# Mutating a nanobody against a Micrococcaceae glutaredoxin

Target glutaredoxin: MALEVTVHTKDACGECVKTKNALNLRQVPHQTIHVADDQVEKIEQLRDIAEQMGVGATMPFVQVIDTTTGEAEQWFGHRPDKIVEHITTKRSRKQS

Starting nanobody: EVQLVESGGGLVQAGGSLRLSCVASGIIKSINVGAWYRQPPGNERDWVATIINILPAYADSVKGRFTVSRDNAKNTLYLQMNSLEPEDTATYYCWDQDNKIWGQGTLVTVSS

In silico complex, binder last:
Amino acid sequence: MALEVTVHTKDACGECVKTKNALNLRQVPHQTIHVADDQVEKIEQLRDIAEQMGVGATMPFVQVIDTTTGEAEQWFGHRPDKIVEHITTKRSRKQS
Amino acid sequence: EVQLVESGGGLVQAGGSLRLSCVASGIIKSINVGAWYRQPPGNERDWVATIINILPAYADSVKGRFTVSRDNAKNTLYLQMNSLEPEDTATYYCWDQDNKIWGQGTLVTVSS
Repeated sequence: MALEVTVHTKDACGECVKTKNALNLRQVPHQTIHVADDQVEKIEQLRDIAEQMGVGATMPFVQVIDTTTGEAEQWFGHRPDKIVEHITTKRSRKQS
Repeated sequence: EVQLVESGGGLVQAGGSLRLSCVASGIIKSINVGAWYRQPPGNERDWVATIINILPAYADSVKGRFTVSRDNAKNTLYLQMNSLEPEDTATYYCWDQDNKIWGQGTLVTVSS
């Protein structure tokens, strides 16, 4: 196992809860970073990242790093398709 | 086209420190997902560290000794290498994952 998963959350975020629940159901360890409403600099950084990615900065913001290859992925929002593609699929390679 | 340029490599004695820099210039606006890899003489290129925006991750062999960081204003990625060992001897390459661009490499030699 070599994935490091980080979930950035905010107050009153149903999509954040859905994402953490999906990860917990799959027994995926993850770090949570809470972004408080008064962390203006951090919020602006997240908006800049979303703009560079061509998407809205809708929380949660999820980052995944494969520590065996150094490959990284990131996305905004609750994305079960991304969880499967970038987390679940990599598990099958590790077990073979 | 302007590429990533590594600097800071050289000869250092075991236990020493070096700081590598990777400067992106020209058409590269920012490095959001940047990484360092190294290729020991006669071996394959191995992952060292990745920084995804401000979140770093490290290969087990360098945890606690190396620190990856970035300066967005300078479009520069750094690798601070402490407690160097002869096994760290390699050509170090910077990787911009967003644009899929490699730097040319900078040689680090750690003598015993």

The site spans target strands carrying Thr6, Gln63, Ile65 and Ala72, a loop with Thr67 and Thr69, and a helical stretch including Ile49 and Gln52. The nanobody meets the strands mainly through its CDR2 loop, while CDR1 reaches the helix and framework residues touch the target's loop. Numbering is sequential along each chain, not an antibody scheme.

All structures and binding outcomes here are predictions, with no measurements behind them. Each mutant is built on and compared with the template, the best design so far. Mutations are always in the binder.

## p.Ile52Val/p.Asn53Asp

The binder is altered by p.Ile52Val/p.Asn53Asp, and its predicted grip loosens. In CDR2, the shorter Val52 keeps the backbone hydrogen bond to target Gln63 but no longer reaches target Ala72. Asp53 rests against target Ile49 as asparagine did. Lost packing is a plausible cause, though the mutations are not separated.

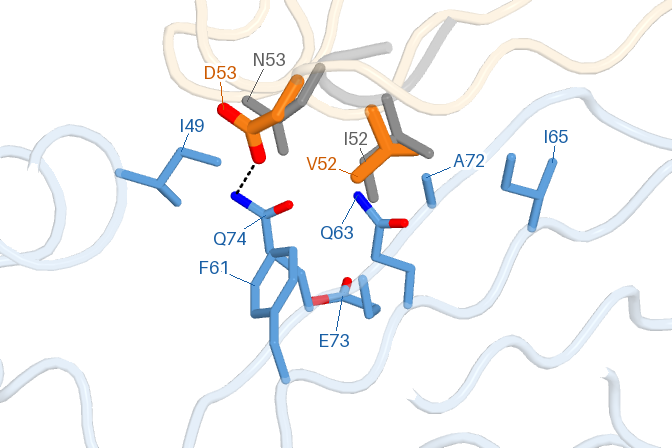
p.Ile52Val/p.Asn53Asp near target Ile49, Gln63 and Ala72, with old side chains gray, new ones orange and target residues blue. The close-ups each come from a single predicted structure, whose polar contacts are dashed; some don't hold up in repeat predictions, and the text doesn't count them.

## p.Ser30Pro/p.Ile54Leu

Given p.Ser30Pro/p.Ile54Leu, the nanobody is predicted to bind better. In CDR1, Pro30 trades serine's hydrogen bond to target Gln52 for packing, while CDR2's Leu54 only grazes target Gln45, as isoleucine did. Binder Val33 and Ile52 gain contacts with target Ala72 and Glu73, respectively, suggesting that the loops settle more snugly. This mutant becomes the template.

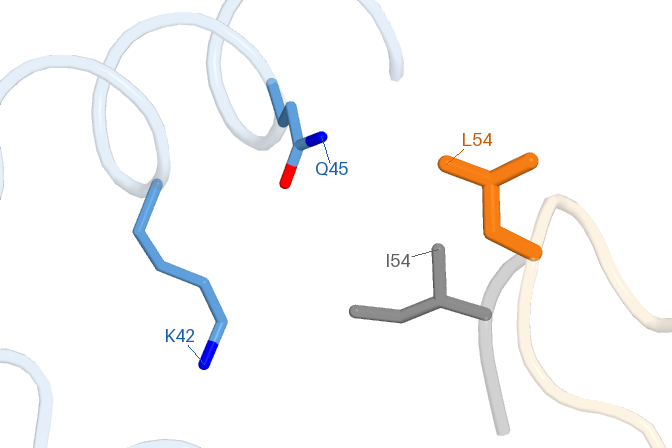
p.Ile54Leu beside target Lys42 and Gln45.

## p.Ile52Leu/p.Gln97Glu

The computed verdict on p.Ile52Leu/p.Gln97Glu is a weaker binder. Leu52, branched differently, loses target Ile65 and Glu73. In CDR3, Glu97 gives up glutamine's hydrogen bonds to the target's Ala72 backbone and Glu73. A carboxylate cannot donate these bonds and may repel Glu73, so either mutation could be responsible.

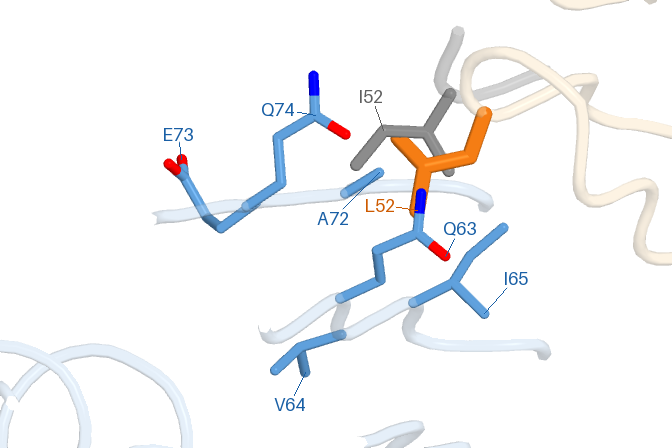
p.Ile52Leu among target Gln63, Ile65, Ala72 and Glu73.

## p.Pro30Ser/p.Val33Thr

If p.Pro30Ser/p.Val33Thr were made, binding would be expected to stay about the same. Both CDR1 contacts fade: Ser30 only brushes target Gln52, and the more polar Thr33 no longer sits firmly on target Ala72. These losses have little apparent cost here, and the template is kept.

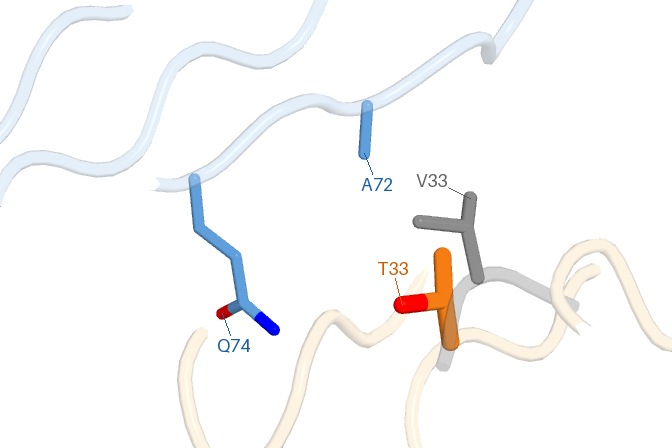
p.Val33Thr near target Ala72 and Gln74.

## p.Ile52Phe/p.Leu55Phe

According to the structural model, p.Ile52Phe/p.Leu55Phe decreases binding. Phe52 loses the backbone hydrogen bond to target Gln63 and the packing on Glu73 and Gln74. Phe55 makes only glancing contacts where leucine lay against target Gln63 and Ile65. Binder Thr50 and Asn53 also lose hydrogen bonds, suggesting that the rings displace CDR2.

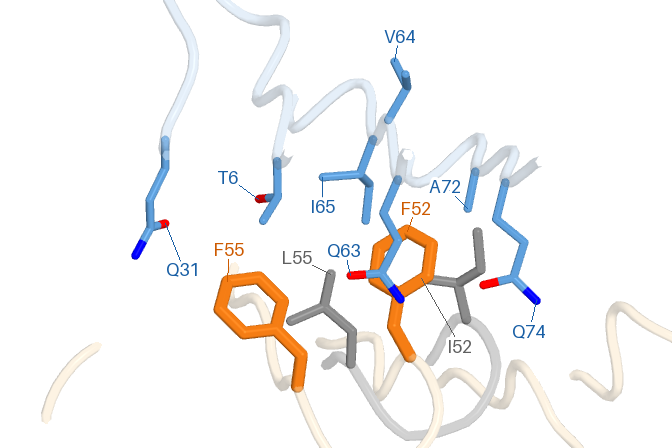
p.Ile52Phe/p.Leu55Phe near target Thr6, Gln63, Ile65 and Ala72.

## p.Leu54Val/p.Gln97Arg

The binder receives p.Leu54Val/p.Gln97Arg, and its modelled hold weakens. Val54 skims target Gln45 as before. Arg97 keeps the bond to the target's Ala72 backbone and forms a salt bridge with Glu73, but binder Val33 and Ile52 lose their contacts with those same two residues. An attractive charge pair does not guarantee a net gain.

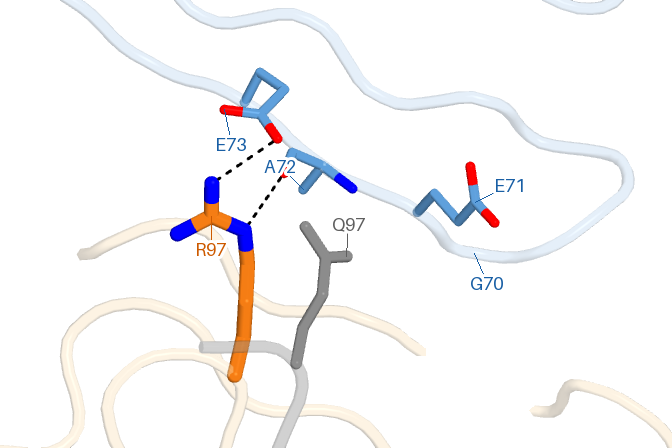
p.Gln97Arg beside target Ala72 and Glu73.

## p.Asn53His/p.Leu55Phe

With p.Asn53His/p.Leu55Phe, the nanobody is expected to bind worse. His53 stays on target Ile49 but hydrogen-bonds to target Gln52 instead of Gln74. Phe55 leaves target Ile65 and spreads over His8, Leu46, Ile49, Phe61 and Gln63. Binder Pro30, Val33 and Ile52 each lose a contact, so the ring's broad reach may come at their expense.

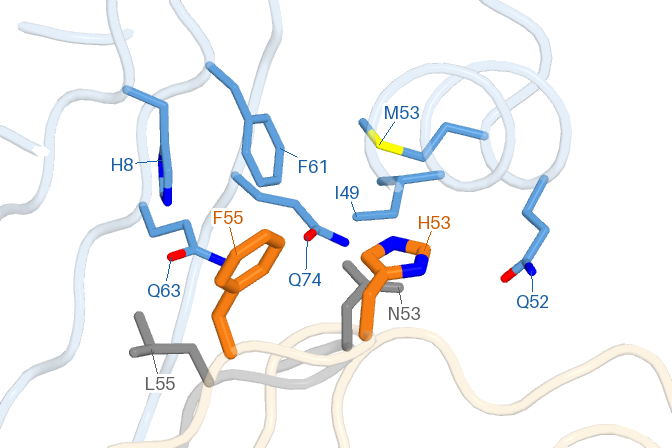
p.Asn53His/p.Leu55Phe near target His8, Ile49, Gln52 and Phe61.

## p.Leu54His/p.Leu55Phe

The prediction for p.Leu54His/p.Leu55Phe is poorer binding. His54, like leucine, hardly touches target Gln45. Phe55 again leaves target Ile65, now lying against His8, Ile33 and Gln63, and the binder loses packing on target Ala72 and Glu73. Phenylalanine sits differently in each mutant, hinting that it has no natural seat here.

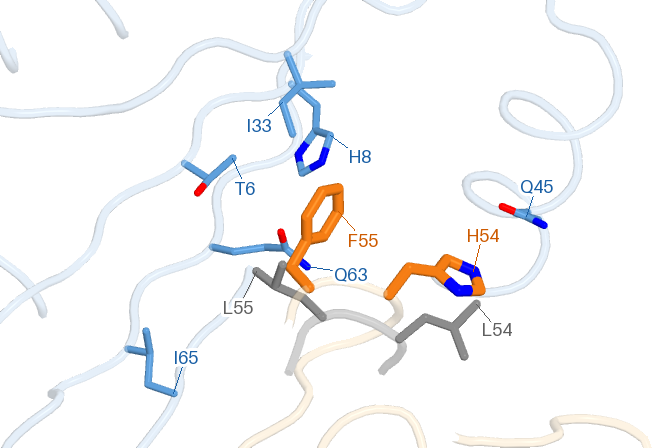
p.Leu54His/p.Leu55Phe near target His8, Ile33, Gln45 and Gln63.

## p.Thr50Gln/p.Gln97Trp

If p.Thr50Gln/p.Gln97Trp were introduced, predicted binding would be severely compromised. In the template, binder Thr50 hydrogen-bonds to the target's Gly70 backbone, and Gln97 to Ala72 and Glu73. The mutant cannot be placed reliably, so its contacts are unknown. Larger side chains may crowd this stretch of backbone.

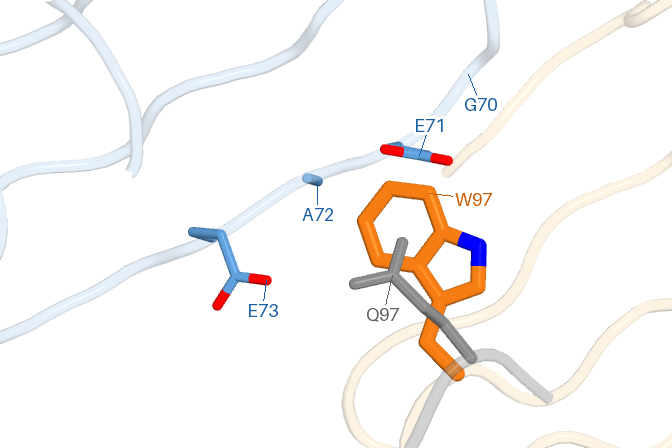
p.Gln97Trp, laid onto the template's pose, beside target Gly70 to Glu73.

## p.Asn32His/p.Leu55Lys

According to the model, p.Asn32His/p.Leu55Lys increases binding. In CDR1, His32 packs against target Gln52 and Met53, where asparagine made only fleeting contact. Lys55 exchanges leucine's packing for a hydrogen bond to target Thr6. The ring plausibly adds contact area while the flexible amine suits a partly polar surface, and both mutations enter the template.

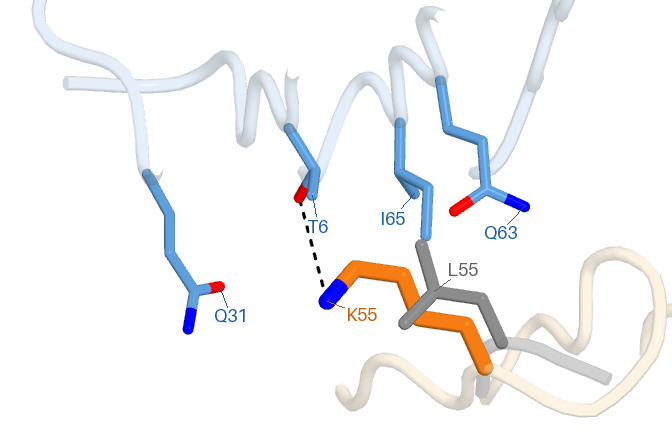
p.Leu55Lys near target Thr6, Gln63 and Ile65.

## p.Ile52Lys/p.Ala57Ile

The binder is changed by p.Ile52Lys/p.Ala57Ile, and its predicted grip loosens drastically. Both original CDR2 side chains rest on target Ile65, and no trustworthy pose emerges for the mutant. Burying a charge at 52 or adding bulk at 57 could each spoil this hydrophobic contact.

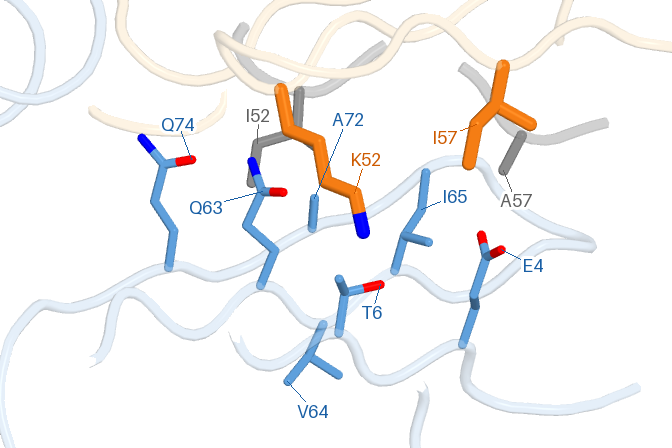
p.Ile52Lys/p.Ala57Ile around target Gln63, Ile65 and Ala72.

## p.Val33Thr

Given p.Val33Thr alone, the nanobody is predicted to bind less well. Swapping a methyl for a hydroxyl again slackens contact with target Ala72, and new packing of binder Lys55 on target Thr6 does not compensate. The earlier pair containing this mutation was neutral, so its cost may depend on the surrounding residues.

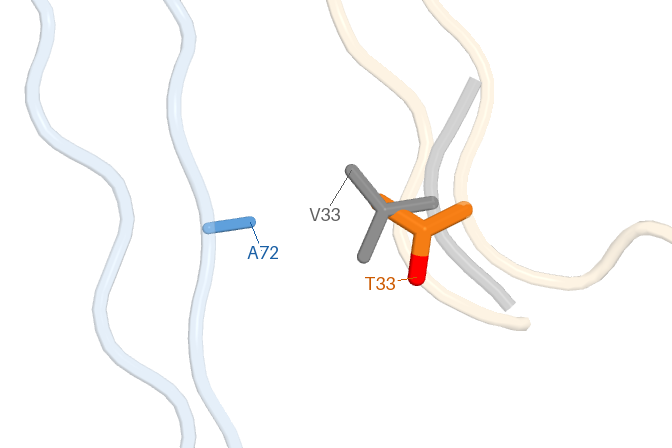
p.Val33Thr facing target Ala72.

## p.Pro56Thr

The computed verdict on p.Pro56Thr is a stronger binder. Proline had no lasting target contact, and Thr56 merely brushes target Glu4 and Ile65. Its neighbors gain more: binder Leu54 now packs against target Lys42 and Ile49, and Lys55 against target Glu4. Removing proline's backbone constraint may let CDR2 fit more closely. Thr56 joins the template.

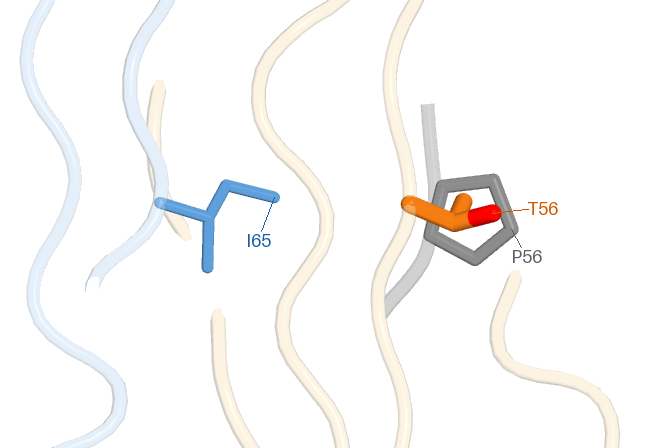
p.Pro56Thr near target Ile65.

## p.Thr50Ile

If p.Thr50Ile were made, binding would be expected to suffer badly. Ile50 still touches target Ile65 but has no hydroxyl to bond with the target's Gly70 backbone. Binder His32, Val33 and Lys55 also lose contacts. This single mutation suggests that Thr50's small, polar side chain helps position the wider interface.

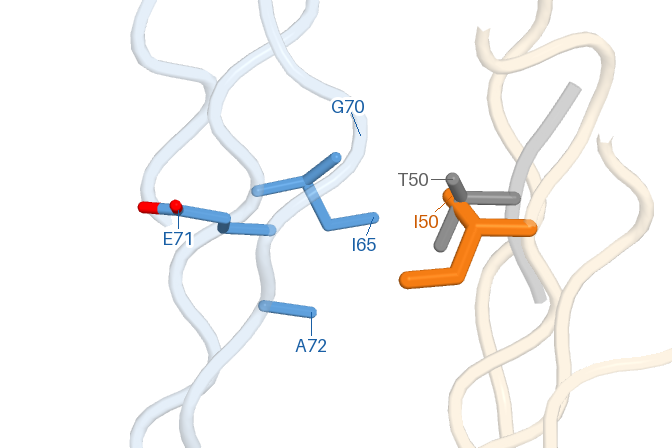
p.Thr50Ile beside target Ile65 and Gly70.

## p.Thr50Val/p.Leu54Tyr

In the structural model, p.Thr50Val/p.Leu54Tyr sharply decreases binding. Val50 matches threonine's shape, yet only packs against target Gly70, with no hydrogen bond. Tyr54 leaves target Lys42, keeps Ile49, adds Gln45 and bonds to His8, while binder Lys55 loses target Thr6. The result fits a need for the hydroxyl at 50, though tyrosine may share the blame.

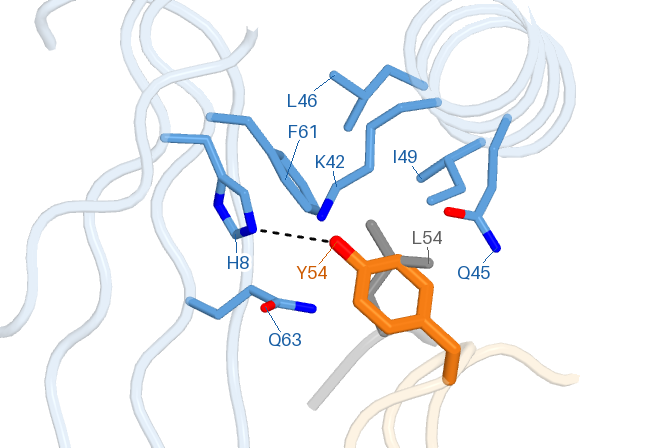
p.Leu54Tyr among target His8, Lys42, Gln45 and Ile49.

## p.Asn53Asp/p.Ala57Gly

The binder is altered by p.Asn53Asp/p.Ala57Gly, and its predicted grip tightens. Asp53 keeps asparagine's packing on target Ile49 and hydrogen bond to Gln74. Gly57 largely withdraws from target Ile65, which framework Trp47 now touches. These small shifts do not clearly explain the gain, but aspartate is evidently tolerated here. Both mutations are carried forward.

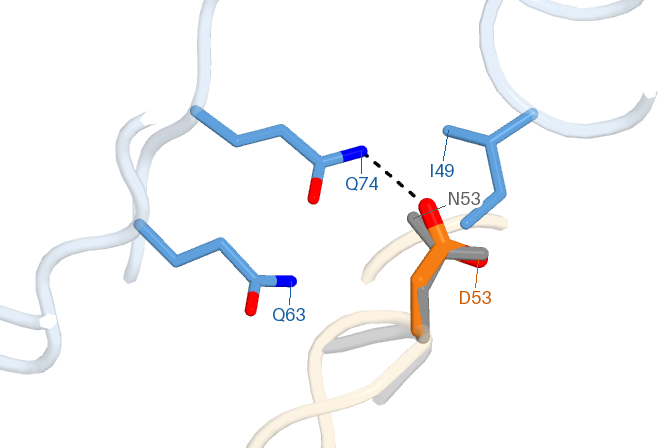
p.Asn53Asp near target Ile49, Gln63 and Gln74.

## The resulting design

The best design carries p.Ser30Pro/p.Asn32His/p.Asn53Asp/p.Ile54Leu/p.Leu55Lys/p.Pro56Thr/p.Ala57Gly. It is predicted to bind far better than the starting nanobody, with a confidently modelled interface.

Its sequence: EVQLVESGGGLVQAGGSLRLSCVASGIIKPIHVGAWYRQPPGNERDWVATIIDLKTGYADSVKGRFTVSRDNAKNTLYLQMNSLEPEDTATYYCWDQDNKIWGQGTLVTVSS

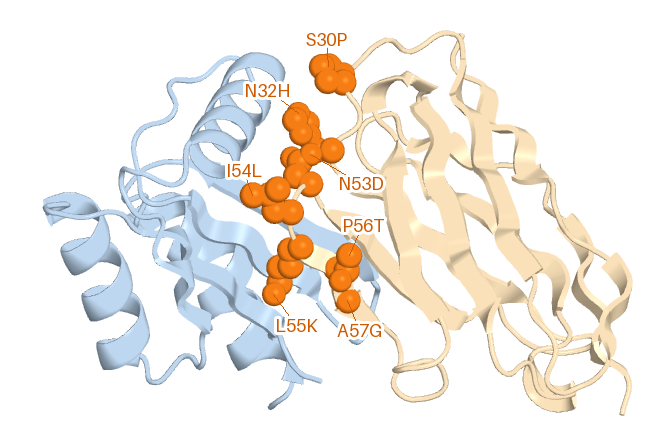
The whole final complex, with the target pale blue, the binder pale orange and side chains that differ from the start as orange spheres.

## What this target wants

The predictions favor a closely fitted CDR2. Binder position 50 needs threonine's hydroxyl for the target's Gly70 backbone, and position 52 suits isoleucine, lying across target Ile65 and Ala72 to Gln74. Asparagine or aspartate at 53 bonds to target Gln74, leucine at 54 covers target Lys42 and Ile49, and lysine at 55 reaches target Thr6. Threonine is preferred to proline at 56, and the favored designs keep 57 small.

Around this core, the models favor binder His32 against target Gln52 and Met53, with nonpolar Val33 and hydrogen-bonding Gln97 at target Ala72. Framework Tyr37 and Trp47, never mutated, hold the target's loop around Thr69.

The predictions argue against removing the hydroxyl at 50, replacing Ile52 or Gln97, and placing aromatic rings at 54 or 55, although most of that evidence comes from paired mutations. A new contact appears most useful when the rest of the interface stays seated.